The target was the bacterial ribosomal processing cysteine protease Prp.

Target sequence: MIKVHLIKKDDQYISLEVVGHANYAEHGQDLVCAAVSAIVIGGFNAFNDSDIKSIELKEGYAFVEVDLNKGQEVLKVLEIQLKTLEESYPKYIKIK

Starting nanobody, numbered sequentially along the chain: EVQLVESGGGLVQAGGSLRLSCVASGILVSGRILAWYRQPPGNERDWVATIAKSHGSYADSVKGRFTVSRDNAKNTLYLQMNSLEPEDTATYYCWDALLNIWGQGTLVTVSS

The predicted pose of the binder on its target:
Amino acid sequence: MIKVHLIKKDDQYISLEVVGHANYAEHGQDLVCAAVSAIVIGGFNAFNDSDIKSIELKEGYAFVEVDLNKGQEVLKVLEIQLKTLEESYPKYIKIK
Amino acid sequence: EVQLVESGGGLVQAGGSLRLSCVASGILVSGRILAWYRQPPGNERDWVATIAKSHGSYADSVKGRFTVSRDNAKNTLYLQMNSLEPEDTATYYCWDALLNIWGQGTLVTVSS
Repeated sequence: MIKVHLIKKDDQYISLEVVGHANYAEHGQDLVCAAVSAIVIGGFNAFNDSDIKSIELKEGYAFVEVDLNKGQEVLKVLEIQLKTLEESYPKYIKIK
Repeated sequence: EVQLVESGGGLVQAGGSLRLSCVASGILVSGRILAWYRQPPGNERDWVATIAKSHGSYADSVKGRFTVSRDNAKNTLYLQMNSLEPEDTATYYCWDALLNIWGQGTLVTVSS
């Protein structure tokens, strides 16, 4: 199960955390892991460097935090893409 | 075909410095999220450092001693290791996050 934690405050995106996307070996899980990796890594590359407060990427873990009022459109797209994937594959990915 | 090839490992005394290189082919290191891992003898791989955009992030055990960087002209990822300790002895690997591809590793031995 890939777990996505998206934190908002007053309609502002604050941070995104994705856990567990690197360790699945079963059919269907590989498709979801590949899709999540493409969404997350591509999305992290879409930020302006000056908008990033903190960023961490390692096997099975991805995290970004943005400065206040920064990176909002990128995080909005990431939320939409991850929720679209959750709708199709609810057994493999959950967004909180 | 994408390949990552590490080099620059060797024997170094405690307190010394060493720079590791990871030469990429089949991808451009510019704009990639790339990382260094290490595997101490008889242990699991541990995360060392990641470069994403212009941001370097580091494991607590190496903060202030190690610096990750890239040279786009040489298509190479670097790990500058200063103030080396015997606990830094490991095989060091570079990793491409997008493709989940590893290099073959380069051995670093830090003697006391």

All structures and binding changes here were predicted by computation, not observed in experiments.

With I33F and L98Y applied to the starting nanobody, predicted binding strengthened. In CDR1, I33 had rested against target I41 and L57, whereas the phenylalanine lay against F44, N45, I55 and L57. In CDR3, L98 had reached only target I41. The tyrosine also covered A38 and G42 and made a backbone hydrogen bond to S37. Both rings plausibly covered this largely nonpolar surface better, and the pair became the running best.

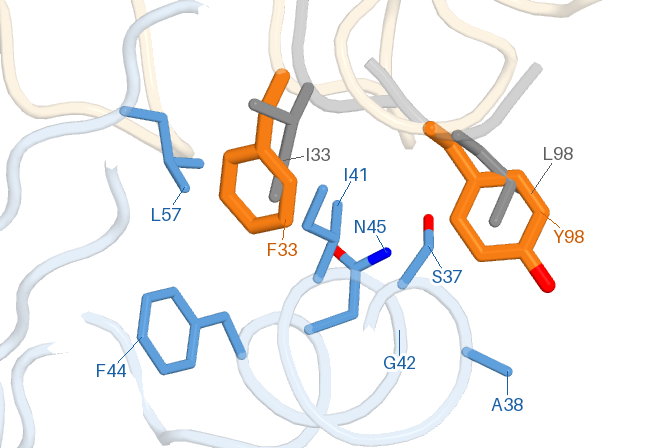
I33F and L98Y beside target S37, A38, I41, G42, F44, N45 and L57, with old side chains gray, new ones orange and target residues blue. Here and below, any dashes link polar atoms that lie close in one sampled model; the discussion ignores those that don't recur across predictions.

Given H55R and S57K in CDR2, the binder was expected to bind more readily. H55 had leaned on target I52 and I55. The arginine kept the I52 contact, hydrogen-bonded to the backbones of D49 and I52, and formed a salt bridge with D49, as suits a long, positively charged donor. Position 57 only grazed the target before and after, so arginine was the likelier contributor, though it was not tested alone. Both substitutions were carried forward.

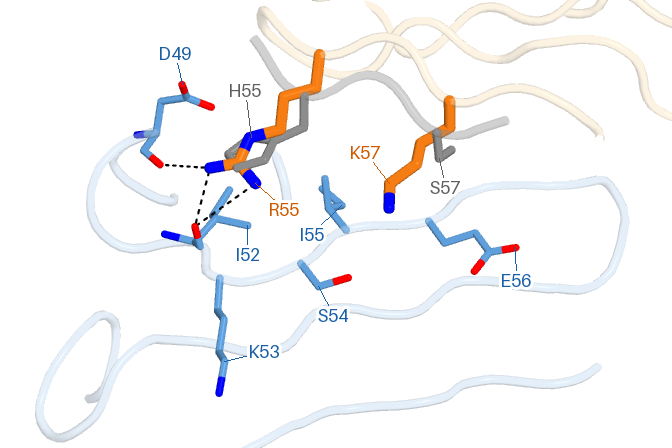
H55R and S57K near target D49, I52, I55 and E56.

The F33Y and R55H variant was modelled as a weaker binder than the running best. The tyrosine gained a hydrogen bond to the backbone of target F44 but lost phenylalanine's packing on I41 and N45. Histidine at 55 made no lasting contact, giving up arginine's salt bridge and hydrogen bonds. Either loss could have mattered, and neither substitution was kept.

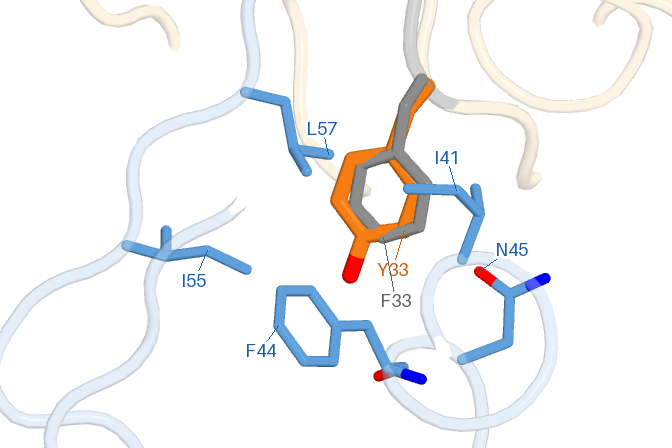
F33Y among target I41, F44, N45, I55 and L57.

When K57R and Y98F were applied, predicted binding weakened. R57 merely brushed target I55, much as the lysine had. F98 retained the backbone hydrogen bond to target S37 and the packing on A38, I41 and G42, and it also leaned on S37. The contacts did not explain the decline, and the running best stood.

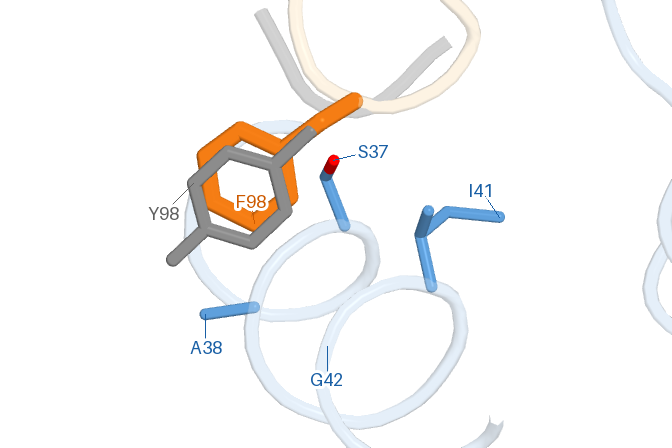
Y98F against target S37, A38, I41 and G42.

Carrying F33W and S54T, the binder was expected to bind less readily. Tryptophan occupied much the same patch as phenylalanine, with a hydrogen bond to target N45 in place of packing. T54 kept serine's hydrogen bond to target D49 and pressed against it as well, but binder R55 lost its salt bridge there. The added bulk may have disturbed the arrangement around D49. The pair was dropped.

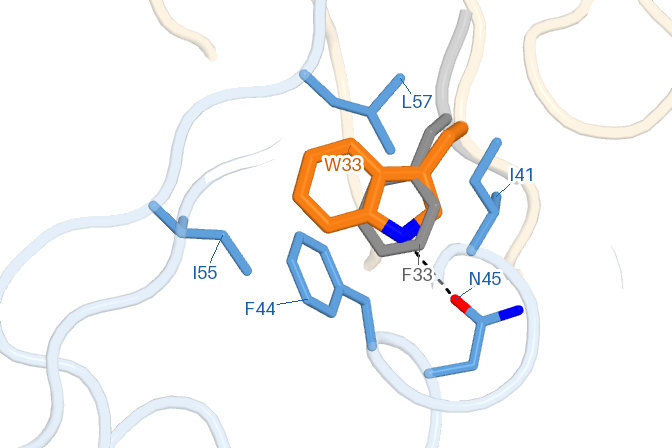
F33W beside target I41, F44, N45, I55 and L57.

The W95R and Y98M variant came out far weaker in the prediction and was discarded. In CDR3, W95 had lain against target K58 and E59, while Y98 covered the helix from S37 to G42. The new complex could not be placed reliably, so its contacts were unknown. Removing both rings, and bringing a positive charge near target K58, may have cost too much.

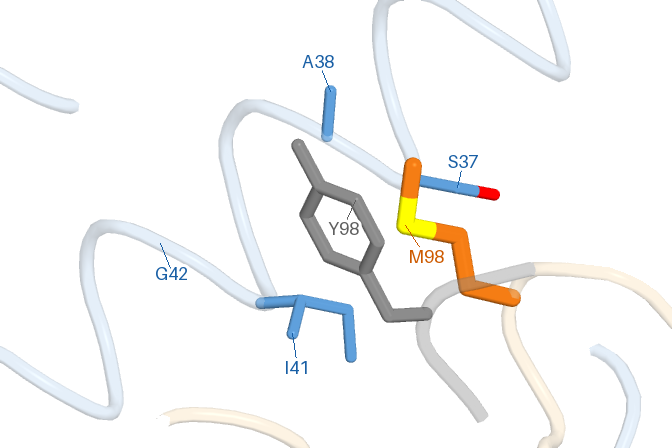
Y98M with target S37, A38, I41 and G42.

With S54G and Y98E, predicted binding fell sharply. Glycine had no hydroxyl to continue serine's hydrogen bond to target D49. E98 touched only target I41, losing S37, A38 and G42, and a carboxylate was probably a poor match for that nonpolar patch. Binder K53 gained a salt bridge to D49 while R55 lost its own, and binder G31 lost its backbone hydrogen bond to target N45. Neither substitution was kept.

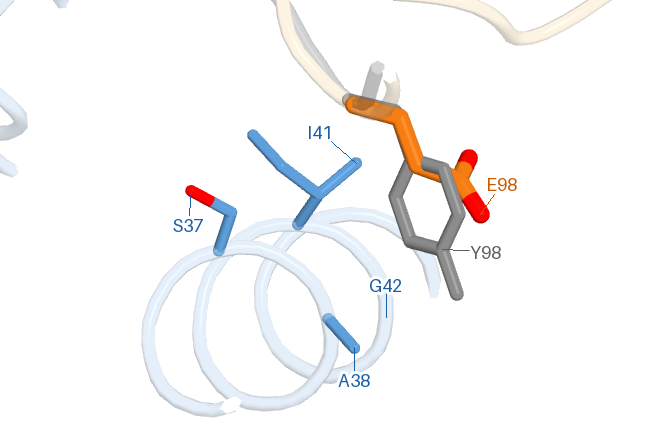
Y98E near target S37, A38, I41 and G42.

After K57T and Y98Q, the binder was expected to engage Prp less readily, and the running best stayed. T57 remained at the fringe, near target I55. Glutamine, like glutamate, reached only target I41, and the link from binder G31 to target N45 again disappeared. This suggested that even an uncharged polar side chain could not replace the ring's broad coverage.

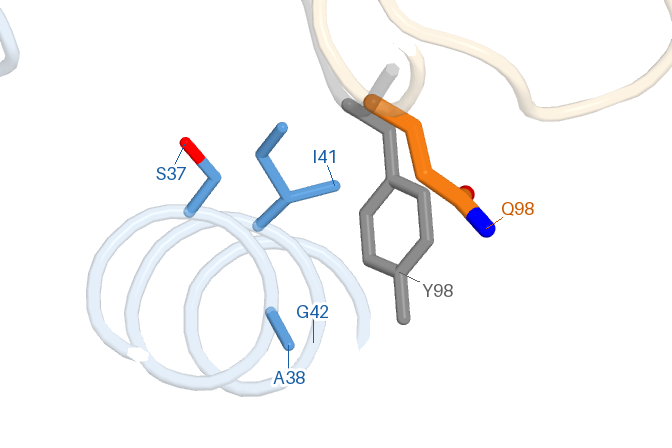
Y98Q alongside target S37, A38, I41 and G42.

The K53V and W95N variant was modelled as a far weaker binder and set aside. Binder K53 had hydrogen-bonded to the backbones of target N45 and F47 and rested on D49, while W95 had covered target K58 and E59. No trustworthy arrangement emerged for the shorter replacements. Both variants lacking W95 had now fared very poorly, which hinted at its importance, though each carried a second substitution.

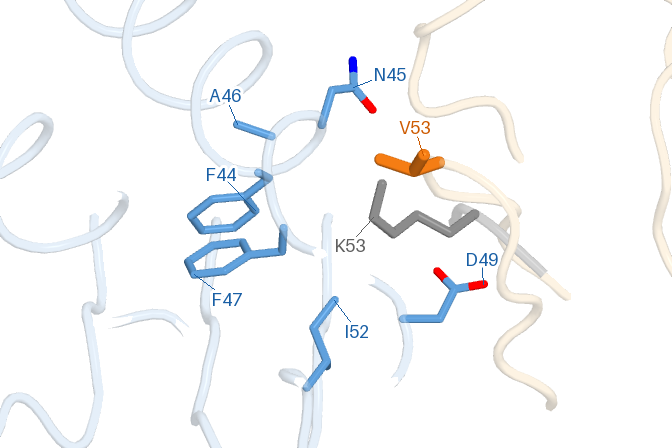
K53V near target N45, F47, D49 and I52.

When G31N and K53W were applied, predicted binding strengthened. In CDR1, N31 made the same backbone hydrogen bond to target N45 as glycine had. The tryptophan gave up lysine's hydrogen bonds and settled against target F47, D49, I52 and I55. A broad ring on these mostly hydrophobic residues was a plausible source of the gain, although the substitutions were not separated. Binder W95 also reached target L57, while F33 left I41. This variant became the running best.

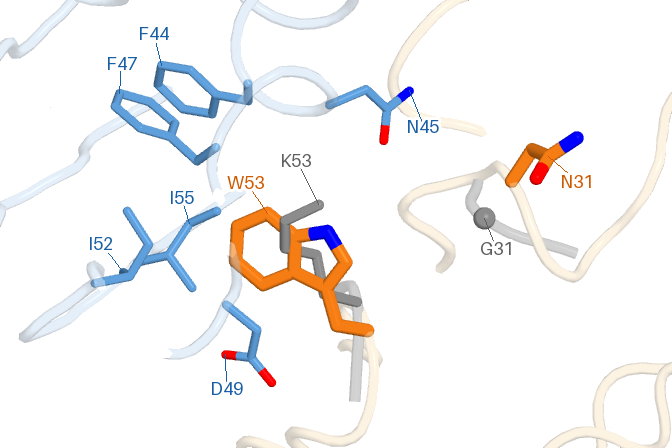
K53W and G31N near target N45, F47, D49, I52 and I55.

Given L28N and K57N, the binder was expected to bind about as before. Position 28 in CDR1 had no steady hold on the target with either residue. In the new running best, K57 packed against target E56 and formed a salt bridge with it. Asparagine exchanged this for a hydrogen bond to the backbone of target I55, at no apparent cost or benefit. The pair was not adopted.

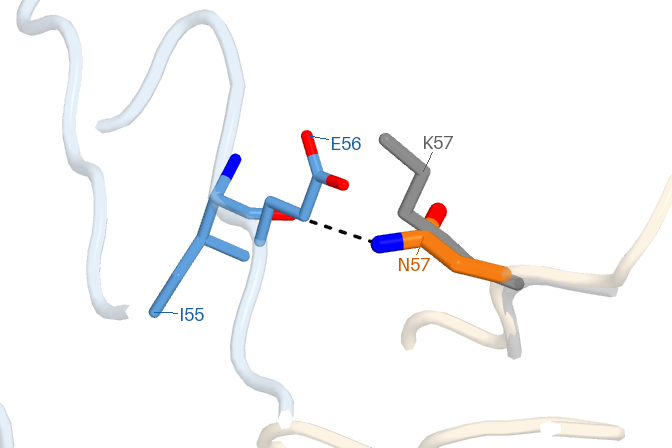
K57N beside target I55 and E56.

The V29I and K57N variant also looked no different in predicted binding and was not kept. Neither valine nor isoleucine at 29 engaged the target. This time N57 only skimmed target I55, with nothing replacing the salt bridge to E56, while binder F33 regained target I41. That salt bridge therefore seemed dispensable.

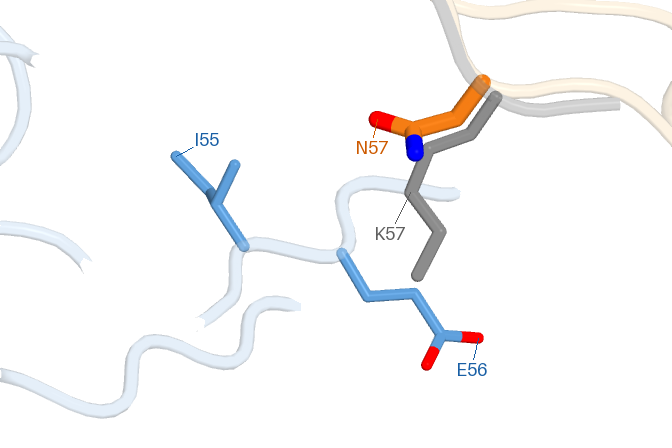
K57N, in the variant with V29I, near target I55 and E56.

With V29I and S30G, predicted binding stayed essentially unchanged. Neither CDR1 position made lasting contact before or after, which probably explained the tolerance. Binder F33 again picked up target I41 without an evident gain, and the running best remained.

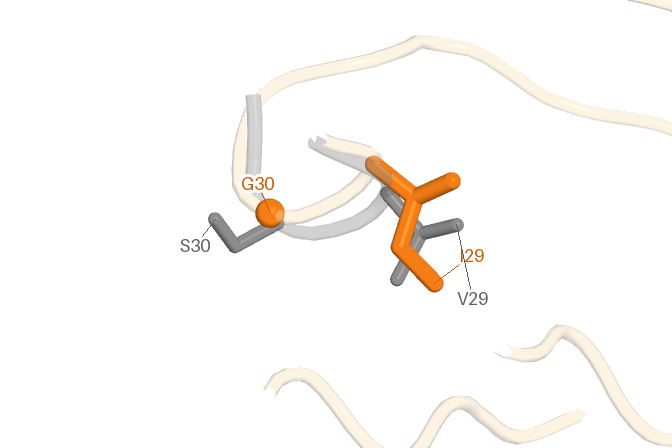
V29I and S30G, with no target residue close enough to be drawn.

Carrying T50E and R55K, the binder was expected to bind far less readily. In CDR2, T50 had hydrogen-bonded to the backbone of target L57, whereas the longer, charged glutamate hardly touched that strand. K55 preserved the salt bridge to target D49 but lost arginine's backbone hydrogen bonds and I52 packing. Binder S54 also let go of D49. Keeping the charge pair was apparently not enough to offset these losses, and the variant was dropped.

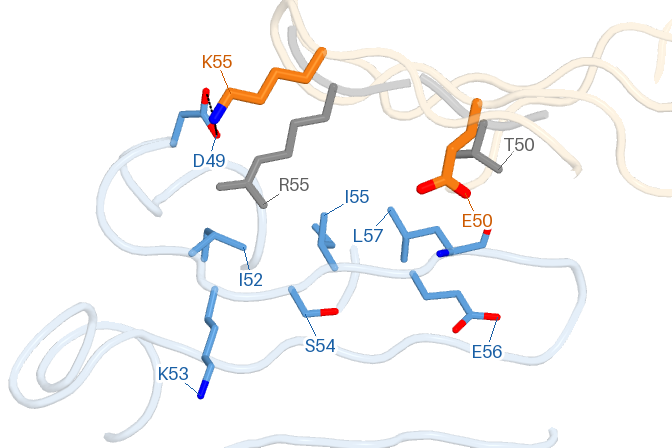
R55K and T50E near target D49, I52, I55, E56 and L57.

The R55F and K57H variant was modelled as a weaker binder and was not retained. F55 packed on target I52 and I55 but could offer neither hydrogen bonds nor a charge for D49. H57 still touched target E56, without the salt bridge. Since asparagine had been tolerated at 57, losing arginine was the likelier cause.

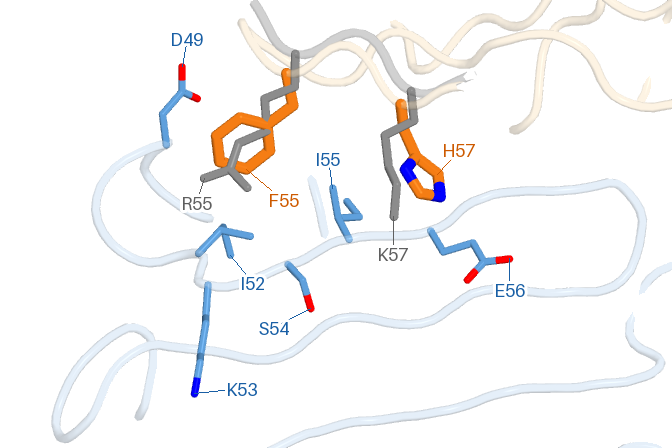
R55F and K57H near target D49, I52, I55 and E56.

When F33M and R55L were applied, predicted binding weakened. Methionine kept the packing on target F44, I55 and L57 but lost N45. Leucine only brushed target I55, abandoning D49 and I52. New packing by binder T50 on target L57 and by W53 on target F44 apparently did not compensate, so neither substitution was kept.

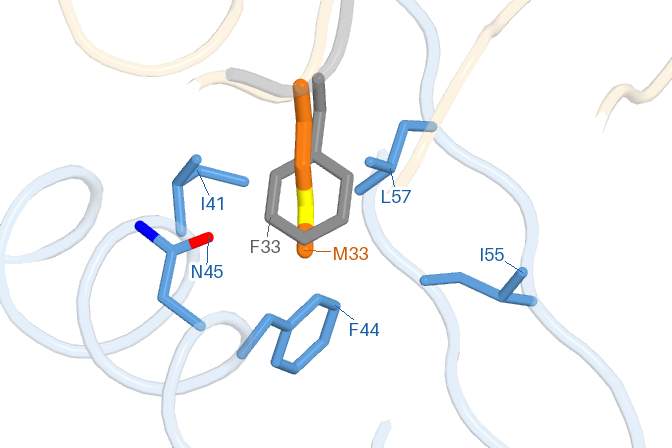
F33M among target I41, F44, N45, I55 and L57.

The best design overall carried G31N, I33F, K53W, H55R, S57K and L98Y. It was predicted to bind far better than the starting nanobody, with a confidently modelled interface.

Final sequence: EVQLVESGGGLVQAGGSLRLSCVASGILVSNRFLAWYRQPPGNERDWVATIAWSRGKYADSVKGRFTVSRDNAKNTLYLQMNSLEPEDTATYYCWDAYLNIWGQGTLVTVSS

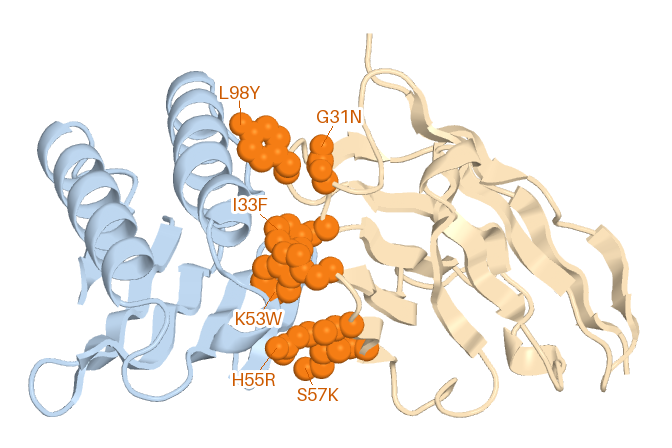
The final complex, with the target pale blue, the binder pale orange and side chains that differ from the start shown as orange spheres.

The predictions favored aromatic side chains over Prp's hydrophobic surface: phenylalanine at binder position 33 against target F44, I55 and L57, tryptophan at 53 against F47, I52 and I55, tryptophan at 95 along L57 to E59, and tyrosine at 98 over A38, I41 and G42. Around target D49, they favored serine at binder 54 and arginine at 55, which combined a salt bridge with hydrogen bonds to the target backbone. The favored design also kept hydrogen bonds from binder T50 to the backbone of target L57, from framework Y37 to the backbone of target E59, and from the backbone at 31 to target N45. Binder positions 28 to 30 tolerated the changes tried, and 57 accepted asparagine.

Because substitutions always came in pairs, these preferences were inferences. Within that limit, the predictions argued against replacing W95 or R55, putting glutamate at 50, or using flexible or polar side chains in place of the ring at 98. Even similar aromatics at 33 and 98 appeared only in variants with weaker predicted binding, so the exact fit of a ring may have mattered as well as its chemistry.